Recognition of a bacterial transposase by a helical minibinder

The starting design was a helical minibinder of 64 residues that laid its first two helices against a bacterial protein annotated as a transposase or an inactivated derivative. All complexes described here were modeled, so every binding outcome is a prediction rather than a measurement.

Target sequence: MNIFYLDPDPIRCAIFHGNKHVVKMILEYSQLLCAAHHLCDNVLCDDERAVLYKCTHQNHPCAVWVRGSKSHYDWLYRLFIALCDEYTHRYGKVHLTDQKLRHILLNCPISTDTPFIAPPQVMPDEYQGDDTVDAYRTYYRCGKADILAYTNRPTPDWL

Starting binder sequence: MSDELLELRIEELEEDEGNPEAFKDEAYMLLEDSGFSNEEIKKILKENKTAEEIKIFVKKYRKQ

Predicted structure:
Amino acid sequence: MNIFYLDPDPIRCAIFHGNKHVVKMILEYSQLLCAAHHLCDNVLCDDERAVLYKCTHQNHPCAVWVRGSKSHYDWLYRLFIALCDEYTHRYGKVHLTDQKLRHILLNCPISTDTPFIAPPQVMPDEYQGDDTVDAYRTYYRCGKADILAYTNRPTPDWL
Amino acid sequence: MSDELLELRIEELEEDEGNPEAFKDEAYMLLEDSGFSNEEIKKILKENKTAEEIKIFVKKYRKQ
């Protein structure tokens, strides 16, 4: 599980996700946001909580990062909805997770609001570096090149 | 990958059987996360065309 921090702006970050990551990461990012709701403040009614995905990777560095600050949760939520919009742009339909969770996950369960820091680097060590955007762009270029495709979007110029 | 996440991904595949491009991308990522290599995935997808066939294959043969 990675948070593919391909740009500091969540909308640009979503546009830079390859097709296969758009489909996969909508689910994976929603799981991170759902885990925060299971482990932090209760801000949902019972019907909303019943829709949440099960908490499975609570000790993963990305899951810990999401719960660490309101600014982290809100950034990942913005990425999540931007990816849902990318899915619709590229495939012409609304993702099932988007239908279930877009409005529920708007409700942030974290009251601690420390300044934003970049997500953890959890890719193979050979791609890691001082700048998190550069590290994830290197991971894309050098480790994921064979699965990257961009329907109805230009290929990112940094590939 | 947990059994619960697997069932969610199969649900998405079933919904996308009428959308070949989304189906292919979702099926590819499901098989990669199940531990199959790129060459294995190409072969599996030639022989398994529906969400149900992929579900049966993954439940029986997944490597992770």

The binder's first helix ran from the target's Tyr53 and Lys54, past Leu27, to the stretch from Lys93 to Lys100. Its second helix covered the target's Tyr91, Lys20, Val23 and Lys24. Each trial was compared with the baseline, the best design up to that point.

The first trial, E4K, was predicted to weaken binding. The binder's Glu4 had rested against the target's Lys54, and with lysine there the complex had no reliable pose. Repulsion between neighboring positive charges was a plausible cause.

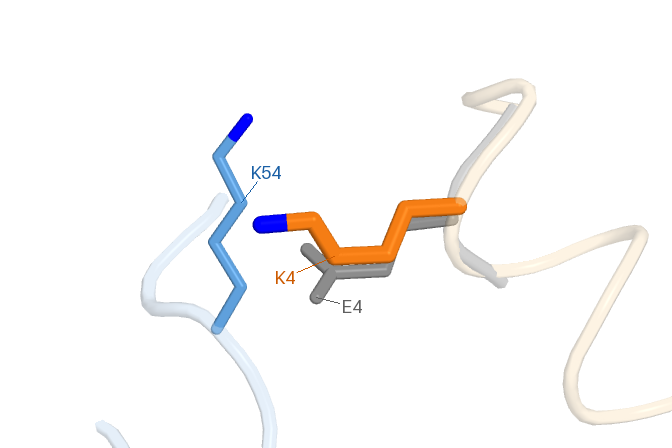
E4K beside the target's Lys54, with the variant laid onto the earlier pose and the old side chain in gray, the new in orange and target residues in blue. In every panel, a dashed line is a polar contact in that particular model; some don't hold up in repeat predictions, and the text doesn't count them.

E11D left predicted binding about the same. The binder's Glu11 had lain against the target's Leu96 and formed a salt bridge with Lys100. The shorter aspartate only grazed Leu96 and lost the bridge, which suggested that this ion pair contributed little.

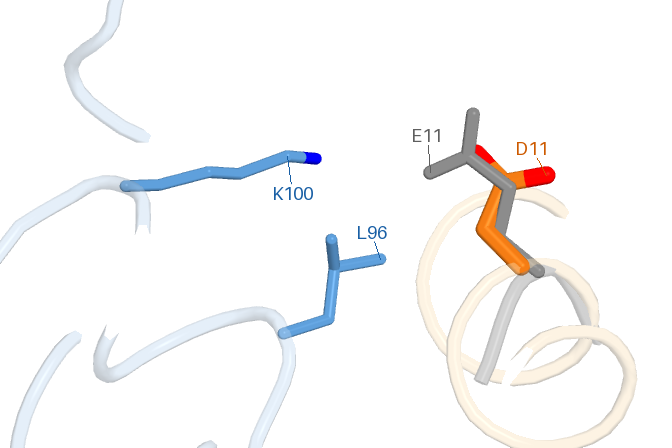
E11D with the target's Leu96 and Lys100.

D16W gave a poorer predicted binder. The binder's Asp16 had hydrogen-bonded to the target's Tyr87 and paired with Lys93, whereas the tryptophan variant found no dependable placement. A large, uncharged ring probably fitted badly in this polar site.

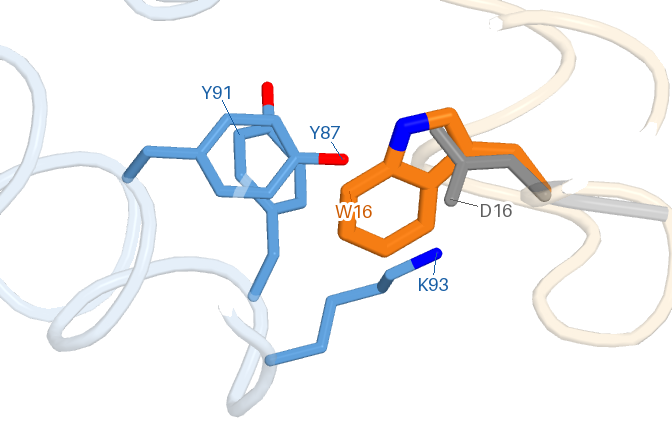
D16W near the target's Tyr87, Tyr91 and Lys93, with the variant laid onto the earlier pose.

A22L made no appreciable difference to predicted binding. The binder's Ala22 touched the target's Tyr91, and leucine reached Tyr87 as well. Contacts along the first helix were rearranged, possibly offsetting the added packing. The baseline remained the starting design.

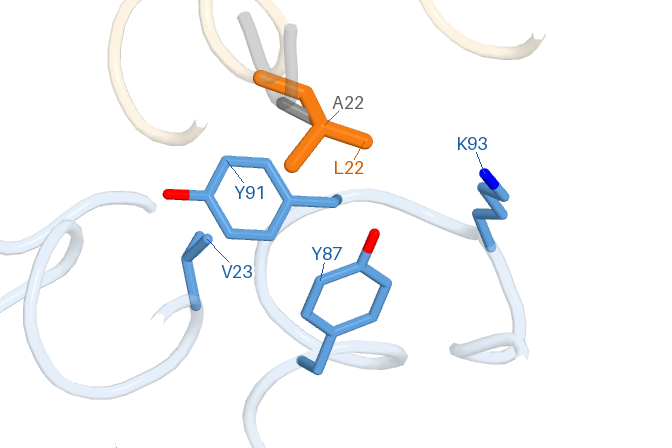
A22L among the target's Val23, Tyr87, Tyr91 and Lys93.

E12Q/E47K was predicted to strengthen binding greatly and became the baseline. The binder's Glu12 had hydrogen-bonded to the target's His95 and Thr97. Gln12 kept the His95 bond and exchanged Thr97 for Tyr87 and the backbone of Leu96, while the binder's Glu4 and Leu8 gained contacts farther along the helix. An amide both donates and accepts hydrogen bonds and is cheaper to bury than a carboxylate, which may have suited this site. Binder position 47 made no lasting target contact with either side chain, so Gln12 was the likelier cause, although the mutations were not separated.

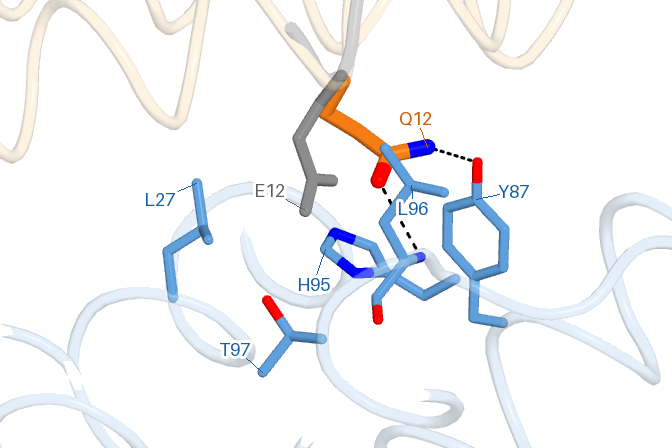
E12Q among the target's Leu27, Tyr87, His95, Leu96 and Thr97.

A22K produced a much poorer predicted binder, with no well-defined pose replacing the binder alanine's contact with the target's Tyr91. Since leucine had been tolerated, charge seemed a better explanation than bulk: lysine would have brought a cation against the target's tyrosines and close to Lys93.

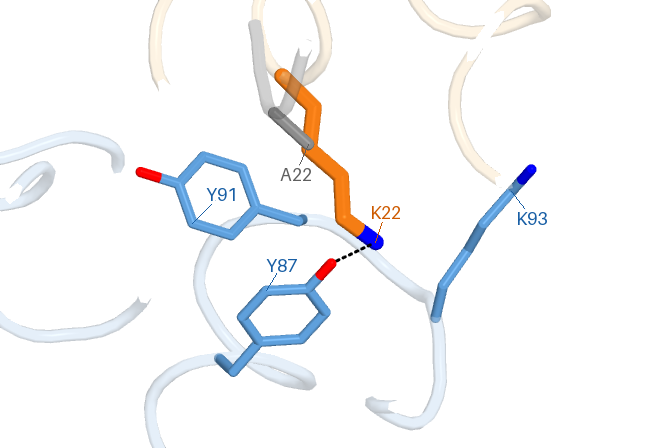
A22K near the target's Tyr87, Tyr91 and Lys93.

With E4D/L5F, predicted binding weakened sharply. The binder's Asp4 formed a salt bridge with the target's Lys54 but lacked the glutamate's contacts with Tyr53 and the Lys54 backbone. Binder position 5 moved from the target's Leu27 to Glu28 and Gln31, the pose shifted, and the binder's Leu8 also left Leu27. Lost nonpolar packing may have outweighed the new ion pair, but neither mutation could be blamed individually.

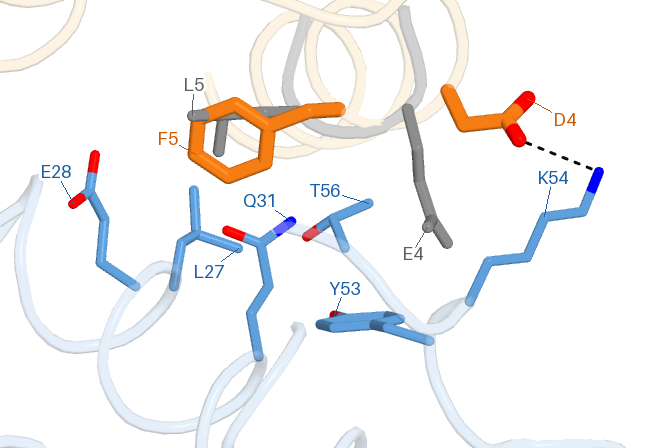
E4D/L5F with the target's Leu27, Glu28, Gln31, Tyr53, Lys54 and Thr56.

L8W/D16I was also predicted to bind far more weakly. The binder's Leu8 had spanned the target's Leu27 and Tyr53, and tryptophan gave up Leu27 for Leu96 and Lys100. The binder's Ile16 touched the target's Lys93 but could reproduce neither the aspartate's salt bridge nor its hydrogen bond to Tyr87. The pose moved and the binder's Glu4 lost its contacts. Excess bulk, lost polar pairing or both could have been responsible.

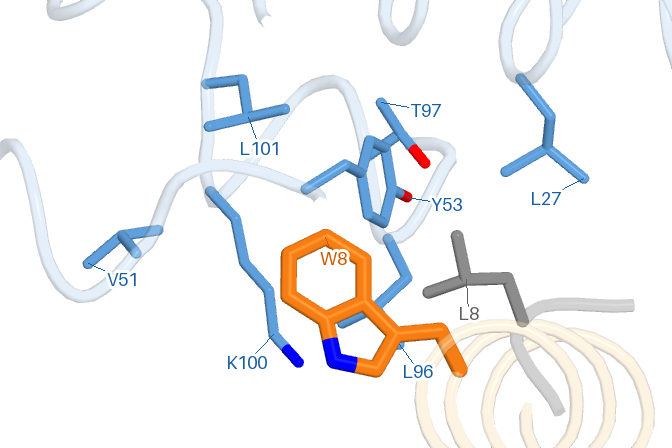
L8W with target residues including Leu27, Tyr53, Leu96 and Lys100.

L5R/D25Q weakened predicted binding by a wide margin. The binder's Arg5 left the target's Leu27 to form a salt bridge with Glu28 and a hydrogen bond with Gln31, and the binder's Leu8 again lost Leu27. The binder's Gln25 hydrogen-bonded to the target's Lys20 but lacked the aspartate's salt bridge there and its bond to Tyr91. The new polar contacts apparently failed to repay these losses, whichever mattered more.

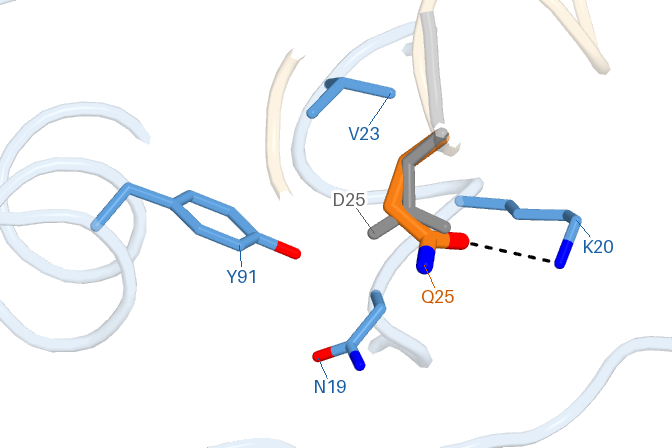
D25Q among the target's Asn19, Lys20, Val23 and Tyr91.

E21I had essentially no effect on predicted binding. Glutamate and isoleucine at this binder position both leaned on the target's Tyr91, so the charge appeared unnecessary.

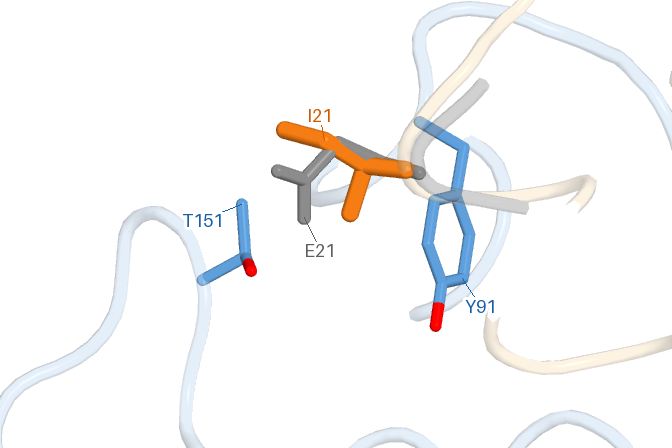
E21I with the target's Tyr91 and Thr151.

E15H yielded a better predicted binder and was carried forward. Like the glutamate, the binder's His15 touched the target's Leu96 and hydrogen-bonded through its own backbone to Lys93. It also packed against Lys93 and bonded to the backbone of Val94. The salt bridges from binder positions 15 and 16 to the target's Lys93 both disappeared, so a ring combining packing with hydrogen bonding seemed to suit this loop better than another charge.

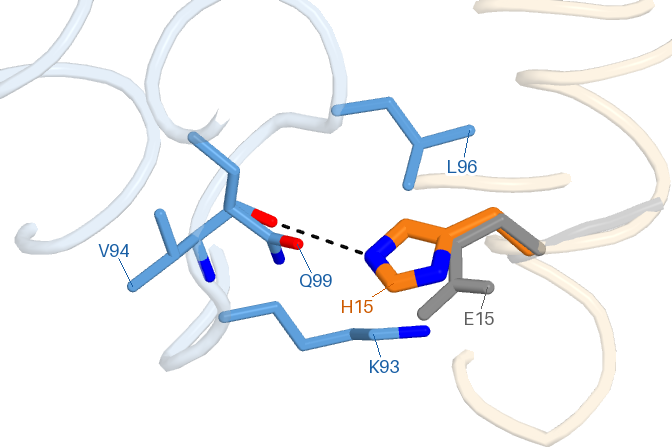
E15H with the target's Lys93, Val94, Leu96 and Gln99.

R9M was predicted to strengthen binding further and joined the baseline. The binder's Arg9 had touched the target's Leu27 and paired with Glu28, but it also lay against the positive Lys24. Methionine kept only the Leu27 contact. Elsewhere, the binder's Leu8 reached the target's Gln31, its Glu26 bonded to Tyr87 and its Asp33 packed against Lys24. Relieving repulsion while covering a nonpolar residue was probably worth more than the salt bridge.

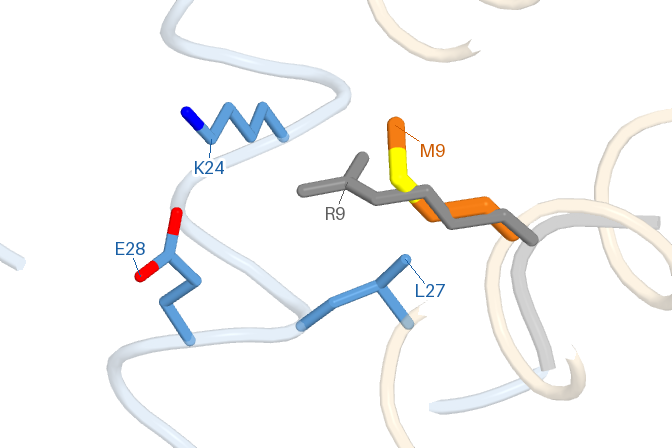
R9M with the target's Lys24, Leu27 and Glu28.

After E26S/N38T, predicted binding was roughly unchanged. The binder's Ser26 scarcely reached the target's Val23 and lost the glutamate's hydrogen bond to Tyr87, while binder position 38 had no consistent target contact before or after. The glutamate's interactions looked dispensable, though the binder's His15 made fuller contact with its target loop and might have compensated.

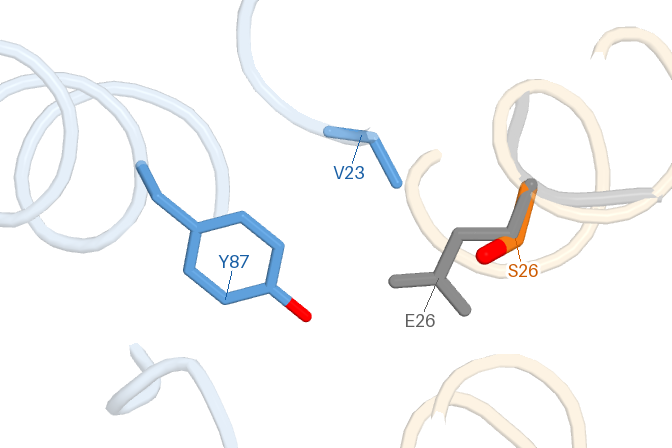
E26S, from the double mutant, with the target's Val23 and Tyr87.

E26F was a poorer predicted binder, even though the binder's new ring contacted the target's Val23 and Leu27. The bond to Tyr87 was gone, but serine had lost that without penalty. Crowding was possible, yet the contacts did not explain the result.

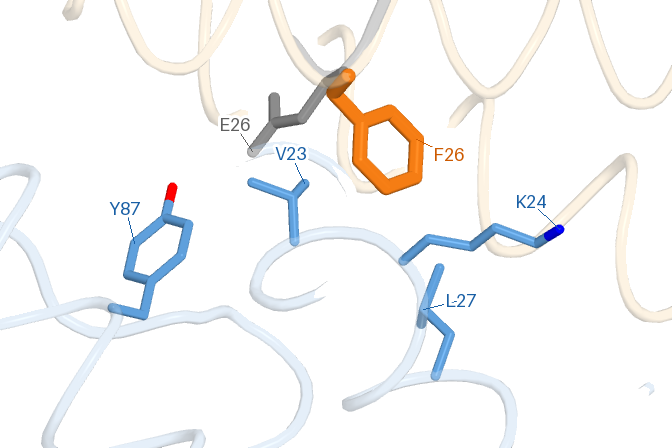
E26F among the target's Val23, Lys24, Leu27 and Tyr87.

Y28F neither strengthened nor weakened predicted binding noticeably. Either ring on the binder packed against the target's Lys20 and Ile147, implying that the hydroxyl added little.

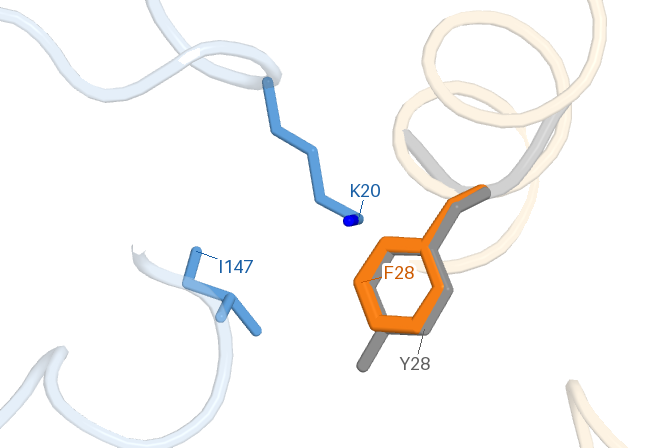
Y28F with the target's Lys20 and Ile147.

E21G left the predicted binding much as it was, although the binder's glycine hardly met the target's Tyr91. Together with the isoleucine result, this suggested that the side chain here mattered little.

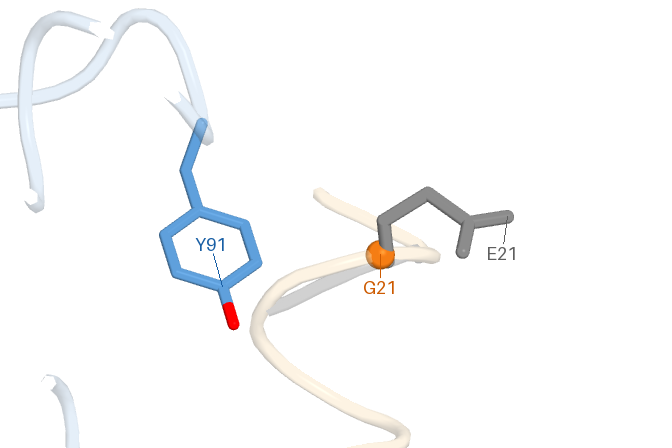
E21G beside the target's Tyr91.

Q12F/E32Q was predicted to weaken binding severely. The binder adopted a different pose, with Phe12 against the target's Lys20, Val23 and Lys24, and the glutamine's hydrogen bonds to Tyr87, His95 and Leu96 were lost. Binder position 32 gave up only a marginal contact with the target's Ile147, which made position 12 the likelier cause without proving it.

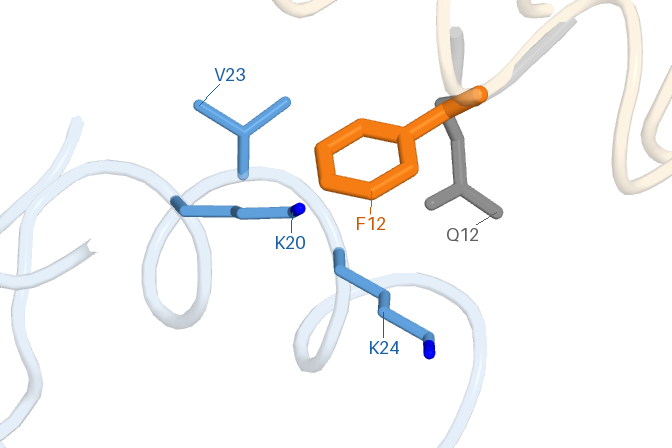
Q12F with the target's Lys20, Val23 and Lys24, the old binder laid onto the new pose.

Q12Y alone gave a far poorer predicted binder. The pose again changed, leaving the binder's Tyr12 against the target's Lys20 and its backbone bonded to Lys24. A mutation at this position was therefore enough to upset the modeled interface. The glutamine's site probably had no room for so large a ring, even one bearing a hydroxyl.

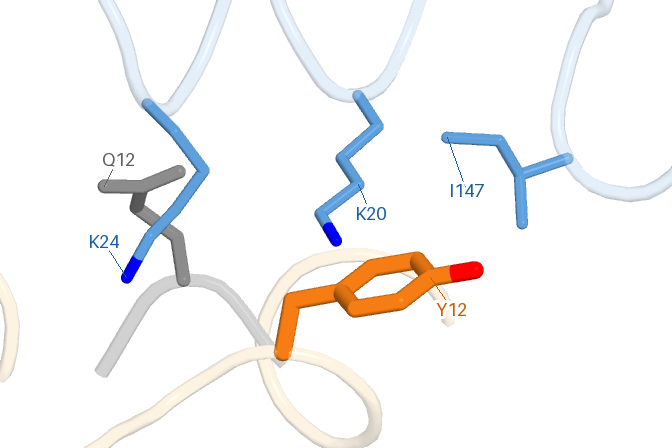
Q12Y with the target's Lys20, Lys24 and Ile147, the old binder laid onto the new pose.

E26S by itself made little difference to predicted binding. The binder's serine again only brushed the target's Val23 and lacked the Tyr87 bond, while its His15 gained loop contacts and its Glu21 bonded to the target's Thr151. A small side chain was thus tolerated where phenylalanine had been costly.

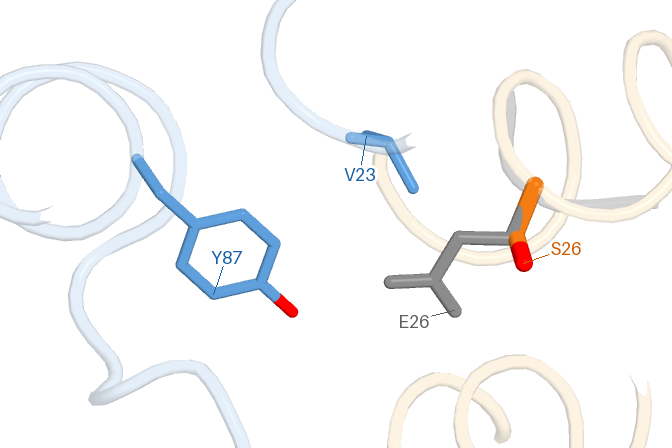
E26S with the target's Val23 and Tyr87.

The best design overall carried R9M/E12Q/E15H/E47K. It was a far better predicted binder than the starting design, and its interface was modeled with confidence. In that model the binder's His15 retained its packing against the target's Leu96, but its other loop contacts, which had come and gone among the variants, were absent.

Final binder sequence: MSDELLELMIEQLEHDEGNPEAFKDEAYMLLEDSGFSNEEIKKILKKNKTAEEIKIFVKKYRKQ

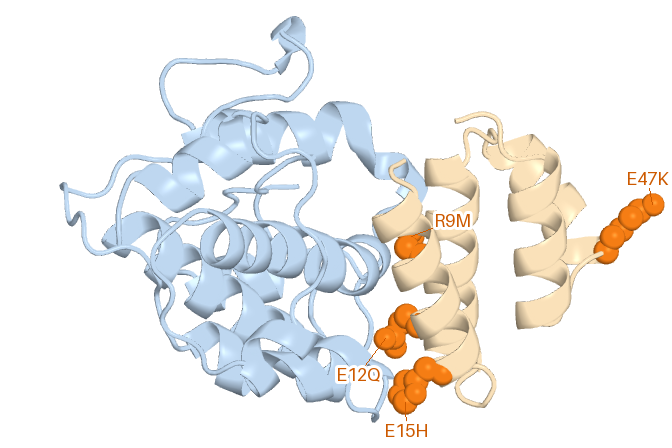
The whole final complex, with the target in pale blue, the binder in pale orange and side chains that differ from the start as orange spheres.

For this target, the predictions favored a first helix with glutamine at binder position 12, hydrogen-bonded among the target's Tyr87, His95 and Leu96, and histidine at 15 against Leu96. They favored flexible, nonpolar side chains over the target's Leu27, supplied by the binder's Leu5, Leu8 and Met9, although the leucines were changed only in double mutants. Acidic residues stayed at binder positions 4, 16 and 25, facing the target's Lys54, Tyr87 and Lys20 respectively, and a small or aliphatic residue at 22 suited Tyr91. Binder positions 11, 21 and 28 tolerated the mutations tried, and 26 accepted serine. The predictions disfavored positive charge at binder positions 4, 9 and 22, near the target's lysines, and large aromatic rings at 12, 16 and 26. They also gave little reason to pursue a salt bridge at the expense of nonpolar packing.